# Reading a minibinder interface through its mutants

The target is a cyclic nucleotide-binding domain-containing protein from Nocardioides, possibly just one domain of it.

Target sequence: MAKSDDVTARLTRVPRFADLSKRELEKVAKAGRLVHLPAQWSLMAETTPADKAYVLLAGTAEVRRQGTVVATVGAGDLIGEIGVLQKKLRTAAVVSTSELEVVHFTNEDLSRLAEEIPAFGRALEATAAAHDD

Starting binder, 81 residues: QRIRDMTEEELTRAVARILAKADLSREEGVEAAAEEIWERYKDQLNVSEEDFVNFAVVFLGESAYAMGRQLARYMFYLLRQ

In silico complex, binder last:
Amino acid sequence: MAKSDDVTARLTRVPRFADLSKRELEKVAKAGRLVHLPAQWSLMAETTPADKAYVLLAGTAEVRRQGTVVATVGAGDLIGEIGVLQKKLRTAAVVSTSELEVVHFTNEDLSRLAEEIPAFGRALEATAAAHDD
Amino acid sequence: QRIRDMTEEELTRAVARILAKADLSREEGVEAAAEEIWERYKDQLNVSEEDFVNFAVVFLGESAYAMGRQLARYMFYLLRQ
């Protein structure tokens, strides 16, 4: 209960979710699972099917293609959401560079949330369009 | 037994024995297995039960999906024969 309220509050501060109401963010927070990850943890491997996504709440990670760092991500960023919505294989690996706090979502939960909460679906799609470049 | 006195292989086998008895098809079964592992080793771990269980549930779900993916890819290969 207290943890769920804390996650909702933290998600409220994520800019891409600015169009979601507090009630909608409470539903998003409830569907997710807060996880603490160590540094140097592989969140995603290249060429794996999209089965999950993370919302980074704290810490940093690197996006890599064939061993080359092509981007960094941090608090407020979404990881993995493109493949889930578009049923694409991952184009990059993601490895933490610090301890992380993330909210983990399964493909099933993301799909359900996007249908139930159109603003959430739009927030995920906006990120997907940005990453396709 | 103390984790520091175990090899990675020994710890893997200890954890695998607990997982082999769990109903991993249900979230409650995954949580129960994670709780059993945490209970056995908690004095040696600097982590709350909640944080350990959340990590373990996510990791077990990802592992199950990966195994299913490998078998599914093999099945599609067979259909192309």

The site centres on the target's strand residues R33, L34, V35, H36 and L37, together with K52, Y54, H104 and T106, also in strands. Target loops contribute P38, W41 and E99, and helices add K3 and D109. Every structure and binding outcome here is a computed prediction, and none has been measured experimentally.

Each mutant is made from the running best and compared with it. All mutations are in the binder. The starting design, which the model cannot dock reliably, is the first running best.

## E31M/V58E/E62D

E31M/V58E/E62D is predicted to weaken binding. It removes a negative charge from helix 2, adds one to helix 3 and shortens an acidic side chain in the following loop. Neither design docks convincingly, so contacts cannot explain the decline.

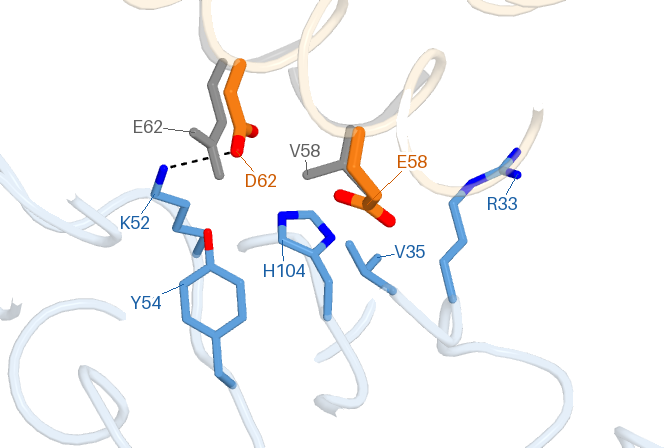
V58E and E62D near target R33, V35, K52, Y54 and H104, with old side chains gray, new ones orange and target residues blue. The close-ups each come from a single predicted structure, whose polar contacts are dashed; only those that persist from model to model count as bonds in the text.

## E31W

The calculation disfavors E31W. A bulky aromatic replaces the helix 2 glutamate, but the binder's placement remains uncertain and the cause is unclear.

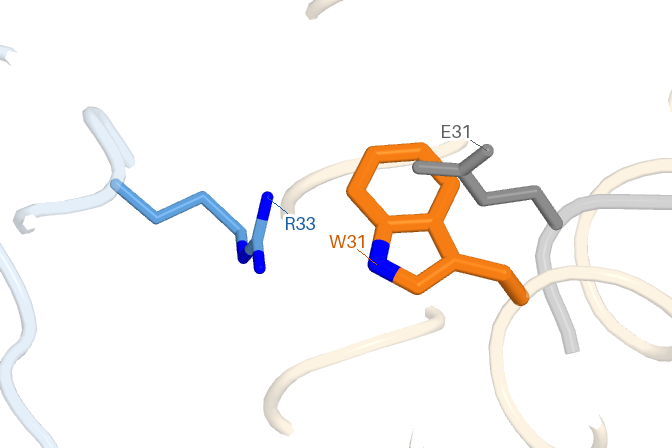
E31W with target R33.

## E31D/E50K/V58W

E31D/E50K/V58W is predicted to diminish binding. It shortens the acid in helix 2, while helix 3 receives a charge reversal and a large ring. There is still no dependable interface to interpret.

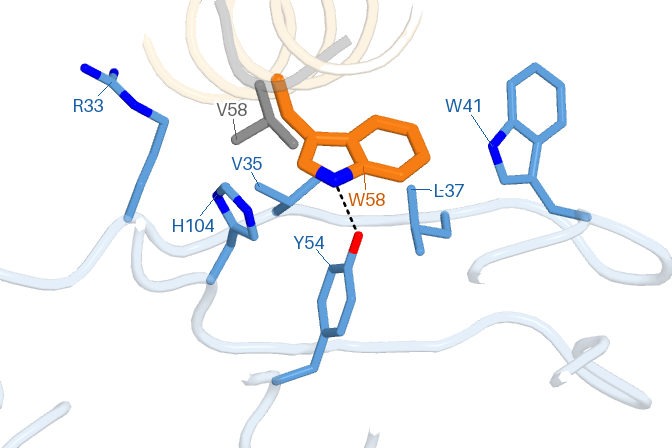
V58W among target R33, V35, L37, W41, Y54 and H104.

## N54R

N54R leaves predicted binding about the same. Exchanging a small amide for a long positive side chain in helix 3 does not settle the docking, and the starting design remains the running best.

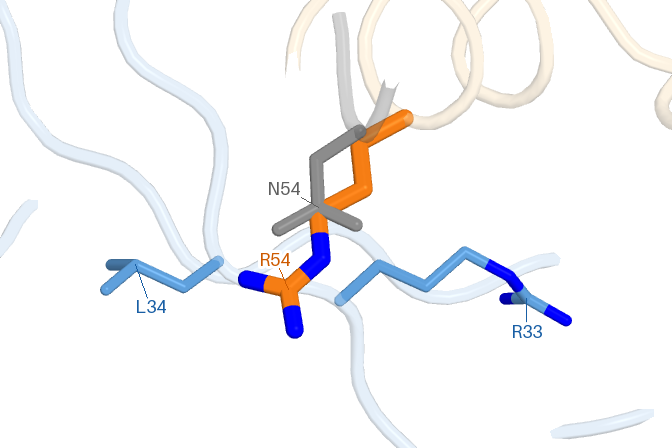
N54R beside target R33 and L34.

## E62Q

E62Q is predicted to boost binding greatly, and becomes the running best. The binder now has a well-defined pose, with helix 3 along the target's strands and helix 4 against target P38 and W41. Yet Q62, in the loop between these helices, makes no consistent contact with the target. The benefit of removing its charge may be indirect, and the contacts do not explain it.

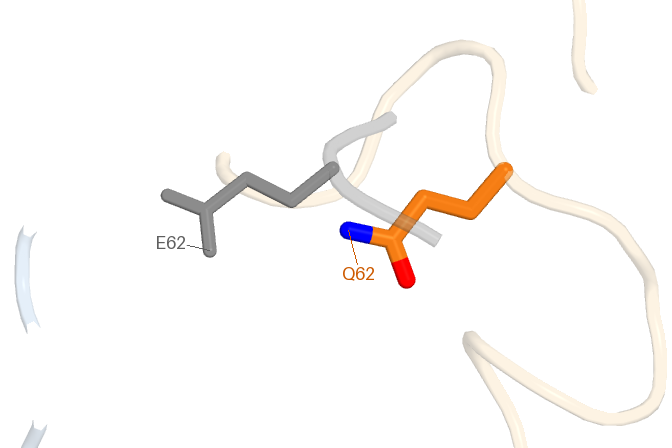
E62Q, with the old binder laid onto the new pose and no target residue close enough to draw.

## E31G/F55E/L60W

E31G/F55E/L60W is predicted to weaken binding sharply, and the defined pose disappears. In the running best, binder E31 forms a salt bridge with target R33, F55 rests on target L37 and W41, and the loop residue L60 grazes target T106. Putting a charge against the hydrophobic pair is plausibly costly, but glycine can also destabilize a helix and tryptophan needs room, so the blame cannot be assigned.

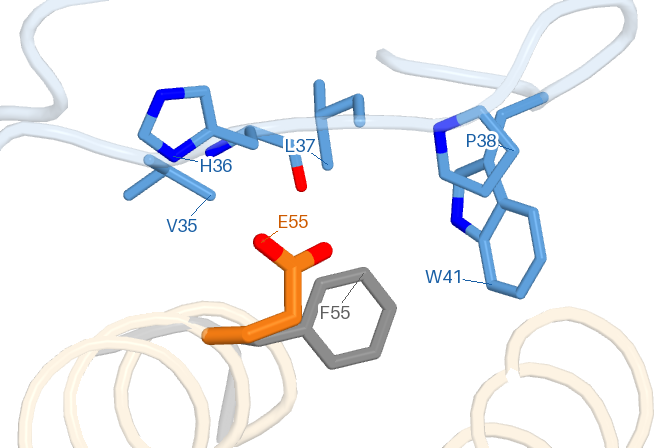
F55E near target V35, H36, L37, P38 and W41, with the mutant laid onto the earlier pose.

## V57F

The calculation is indifferent to V57F, which is not kept. In helix 3, valine lies against target R33, and the larger ring also reaches target H104 and T106. Touching more of the target does not necessarily improve a design.

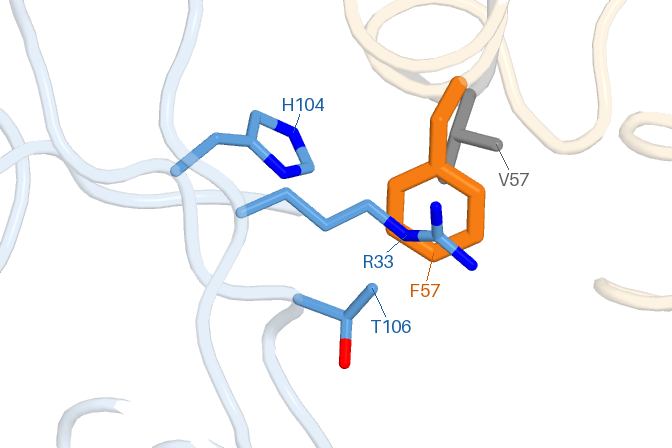
V57F with target R33, H104 and T106.

## R73V

R73V is strongly disfavored by the calculation. From helix 4, the arginine lies against target W41 and hydrogen bonds to the backbone of target Q40. With valine, the model no longer places the binder reliably. This lone mutation shows that the position matters, perhaps because a short, branched side chain cannot cover the tryptophan ring and is less suited to a helix.

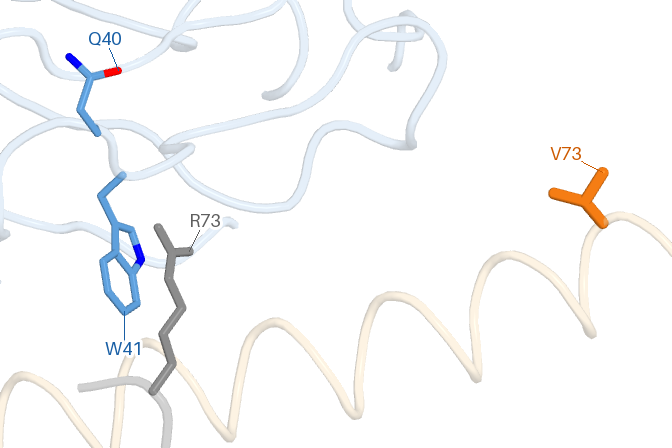
R73V near target Q40 and W41, with the mutant laid onto the earlier pose.

## V58N/R73E/Y77A

For V58N/R73E/Y77A, the prediction is much weaker binding, with no settled pose. Binder V58 normally nestles against target V35 and H104 and makes a backbone hydrogen bond to target K52. Y77, in helix 4, covers target P38 and hydrogen bonds to target E99. The mutant makes the valine polar, strips away the tyrosine ring and reverses the charge beside target W41, and any of these could contribute.

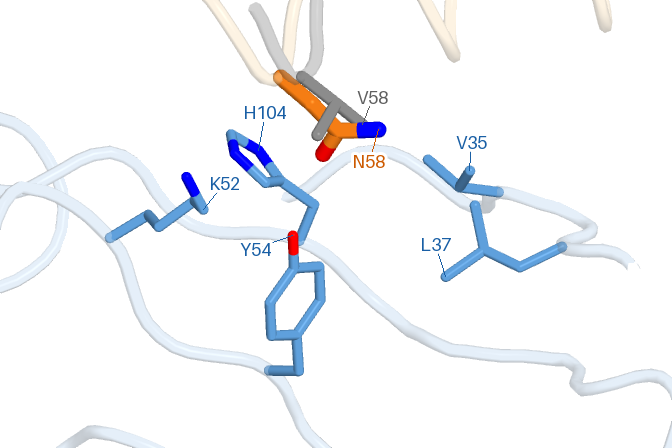
V58N among target V35, L37, K52, Y54 and H104.

## D51Q/F55Q/R73I

D51Q/F55Q/R73I is predicted to diminish binding severely, and the docking becomes uncertain again. Helix 3 gives up the charge that pairs binder D51 with target K3, as well as the F55 ring. Position 73 takes another branched hydrophobe. Both F55 and R73 contact target W41, so changing them together may leave that residue without a good partner.

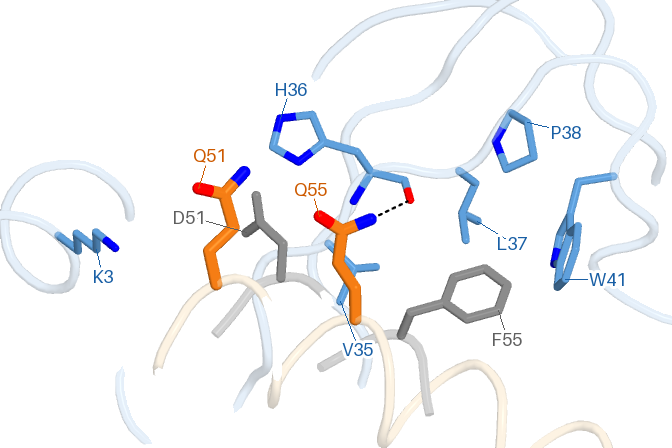
F55Q and D51Q near target K3, V35, H36, L37, P38 and W41.

## E27R

With E27R, predicted binding hardly moves, and the mutation is dropped. In helix 2, E27 forms a salt bridge with target R33 but sits near the like charge of target D109. Arginine inverts this arrangement, pairing with D109 while lying against the positive R33. Binder E31 also stops packing against R33, and binder N54 loses its hydrogen bond to it. Between opposite charges, either sign seems to bring both a benefit and a cost.

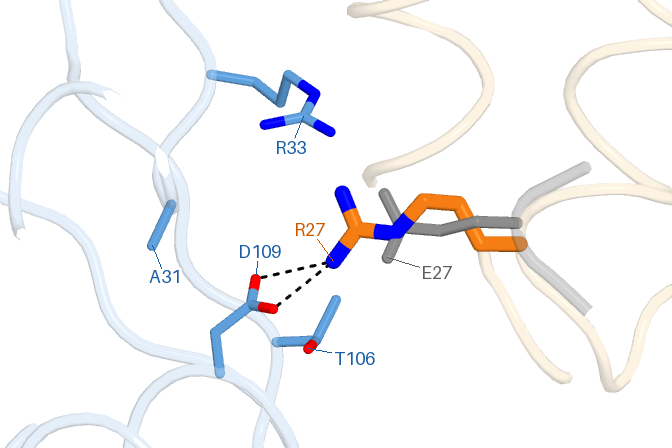
E27R with target A31, R33, T106 and D109.

## E27I/F59Q/R73Q

E27I/F59Q/R73Q is neither favored nor disfavored, so the running best still carries only E62Q. Binder I27 trades both charge interactions for contact with target T106, and position 59 in helix 3 loses a faint touch on target W41. Binder V58 gains contact with target Y54, while E31 no longer packs against target R33.

Q73 gives up the hydrogen bond to target Q40 but still lies on target W41. This suggests that reaching the ring matters more than that bond or the positive charge, although the other mutations could be compensating.

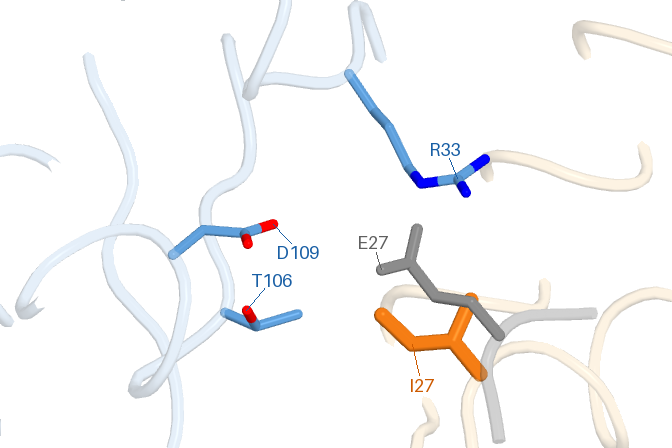
E27I with target R33, T106 and D109.

## N54K/V57L/Y74F

The calculation weighs heavily against N54K/V57L/Y74F, which has no reliable pose. Binder N54 hydrogen bonds to target R33 and to the backbone of target L34. Lysine cannot reproduce an amide's pairing of donor and acceptor, and it brings positive charge toward R33. That is a plausible cause, but the milder changes to V57, against target R33, and Y74, against target P38, are not tested separately.

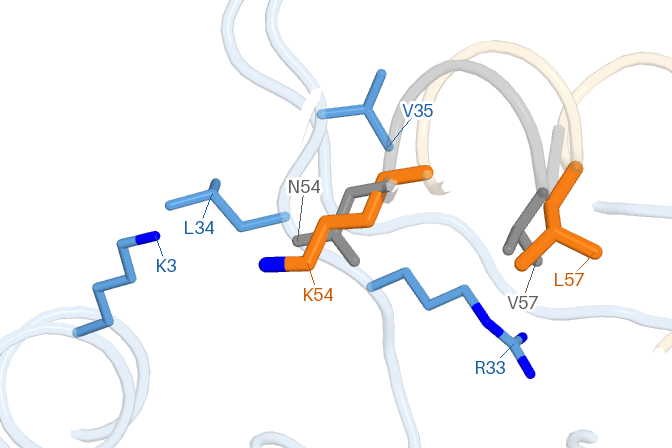
N54K and V57L near target K3, R33, L34 and V35.

## V57F/Q62E/Q70N

V57F/Q62E/Q70N is predicted to strengthen binding, and becomes the running best. Binder F57 rests on target R33, as valine did. The restored E62 brushes target K52, and N70 in helix 4 keeps glutamine's slight touch on target W41. Binder E31 loses its contact and salt bridge with target R33, and R73 loses its hydrogen bond to target Q40.

These contacts do not explain the gain. V57F alone makes little difference, and Q62E undoes the earlier improvement's only mutation, so the effects appear to depend on context.

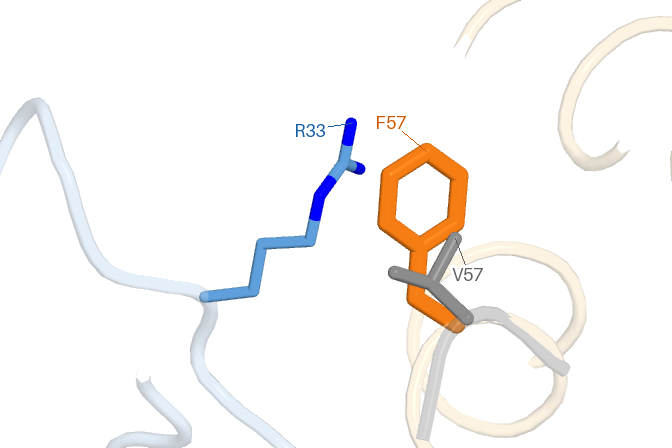
V57F against target R33.

## E49R/L60K/N70Q

Predicted binding holds roughly steady with E49R/L60K/N70Q, which is not carried forward. Binder position 49 in helix 3 has no lasting target contact with either charge. K60 loses leucine's light contact with target T106, and Q70 still just reaches target W41. Binder E31 regains its salt bridge to target R33 and E27 escapes the nearby target D109, without a net benefit.

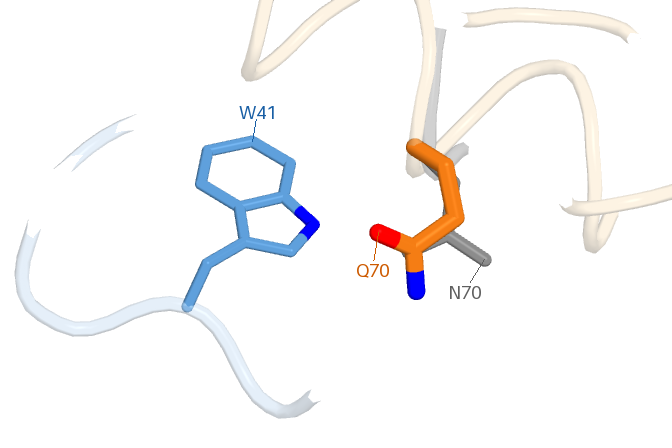
N70Q beside target W41.

## D51N/F55Y/E62V

D51N/F55Y/E62V is predicted to reduce binding substantially. The new contacts look attractive: binder N51 hydrogen bonds to the backbone of target H36, and Y55 adds contact with target V35 and a hydrogen bond to target W41. V62, however, no longer reaches target K52.

Binder Y74 and Y77 gain contact with W41, while V58 leaves target V35, R73 leaves W41 and Y74 leaves target P38. The rearrangement may sacrifice better packing than it creates, though no single mutation can be blamed.

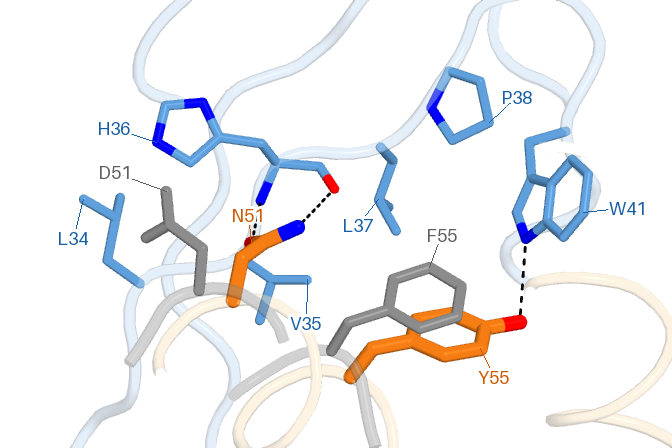
F55Y and D51N near target L34, V35, H36, L37, P38 and W41.

## F57W/L60I/R73Y

F57W/L60I/R73Y brings a steep fall in predicted binding. Binder W57 keeps target R33 and adds H104, I60 still grazes target T106, and Y73 still lies on target W41. E31 even recovers its salt bridge to R33. The contacts offer no clear explanation, though they show that touching W41 from position 73 is not enough to preserve the outcome.

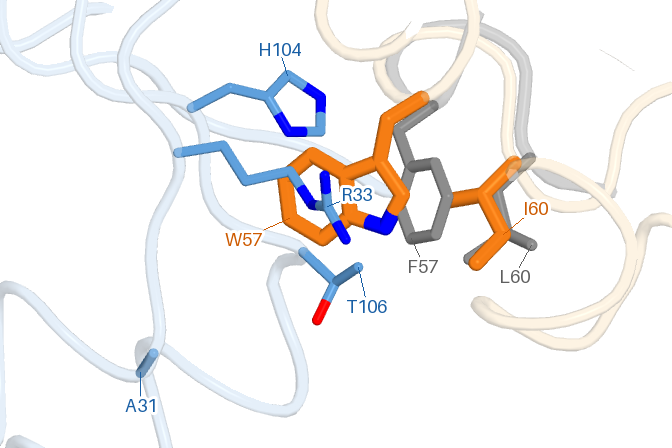
F57W and L60I with target A31, R33, H104 and T106.

## E27R/E62D/Y74R

The calculation strongly disfavors E27R/E62D/Y74R. Binder R27 again pairs with target D109 near the positive R33, while D62 sits close to the like charge of target D51. R74 keeps contact with target P38 and adds a hydrogen bond to the backbone of target H36. Binder E31 regains its salt bridge, but N54 stops packing against target R33 and Y77 loses its hydrogen bond to target E99. Since E27R alone is neutral in the earlier background, the other two mutations are the likelier suspects.

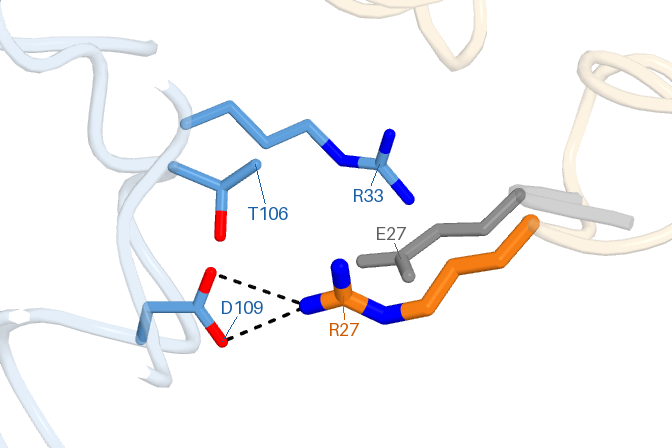
E27R near target R33, T106 and D109.

## The final design

The overall best comes from the V57F/Q62E/Q70N mutant. With position 62 back to glutamate, it differs from the start only by V57F/Q70N. It has a confidently modelled interface and is predicted to bind far better than the starting design.

Final sequence: QRIRDMTEEELTRAVARILAKADLSREEGVEAAAEEIWERYKDQLNVSEEDFVNFAFVFLGESAYAMGRNLARYMFYLLRQ

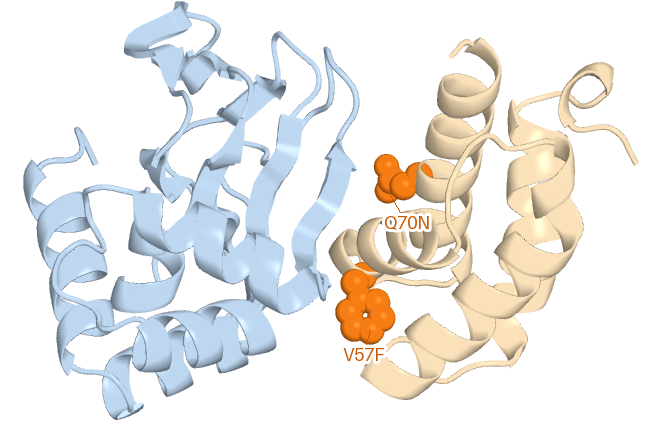
The final complex, with the target pale blue, the binder pale orange and side chains that differ from the start as orange spheres.

## What this target wants from a binder

The predictions favor a helix 3 that combines polar recognition with hydrophobic packing. A small amide at binder position 54 hydrogen bonds to target R33 and the L34 backbone, and an acid at 50 pairs with target K3. Phenylalanine at 55 covers target L37 and W41, phenylalanine or valine at 57 rests on R33, and valine at 58 fits against target V35, K52 and H104.

On helix 4, they favor tyrosines at 74 and 77 around target P38, with Y77 bonding to target E99. Position 73 appears to need a long, flexible side chain on target W41: arginine, or possibly glutamine. Binder positions 27, 49, 59 and 60 seem more permissive, and the preference at 62 depends on context.

The clearest thing to avoid is valine at 73. Once a pose is established, the predictions also discourage lysine at 54, polar replacements at 55 and 58, and loss of the helix 4 tyrosines, although that evidence comes from combined mutations. Overall, they favor preserving the packing around target V35, P38 and W41 over adding hydrogen bonds or bulk.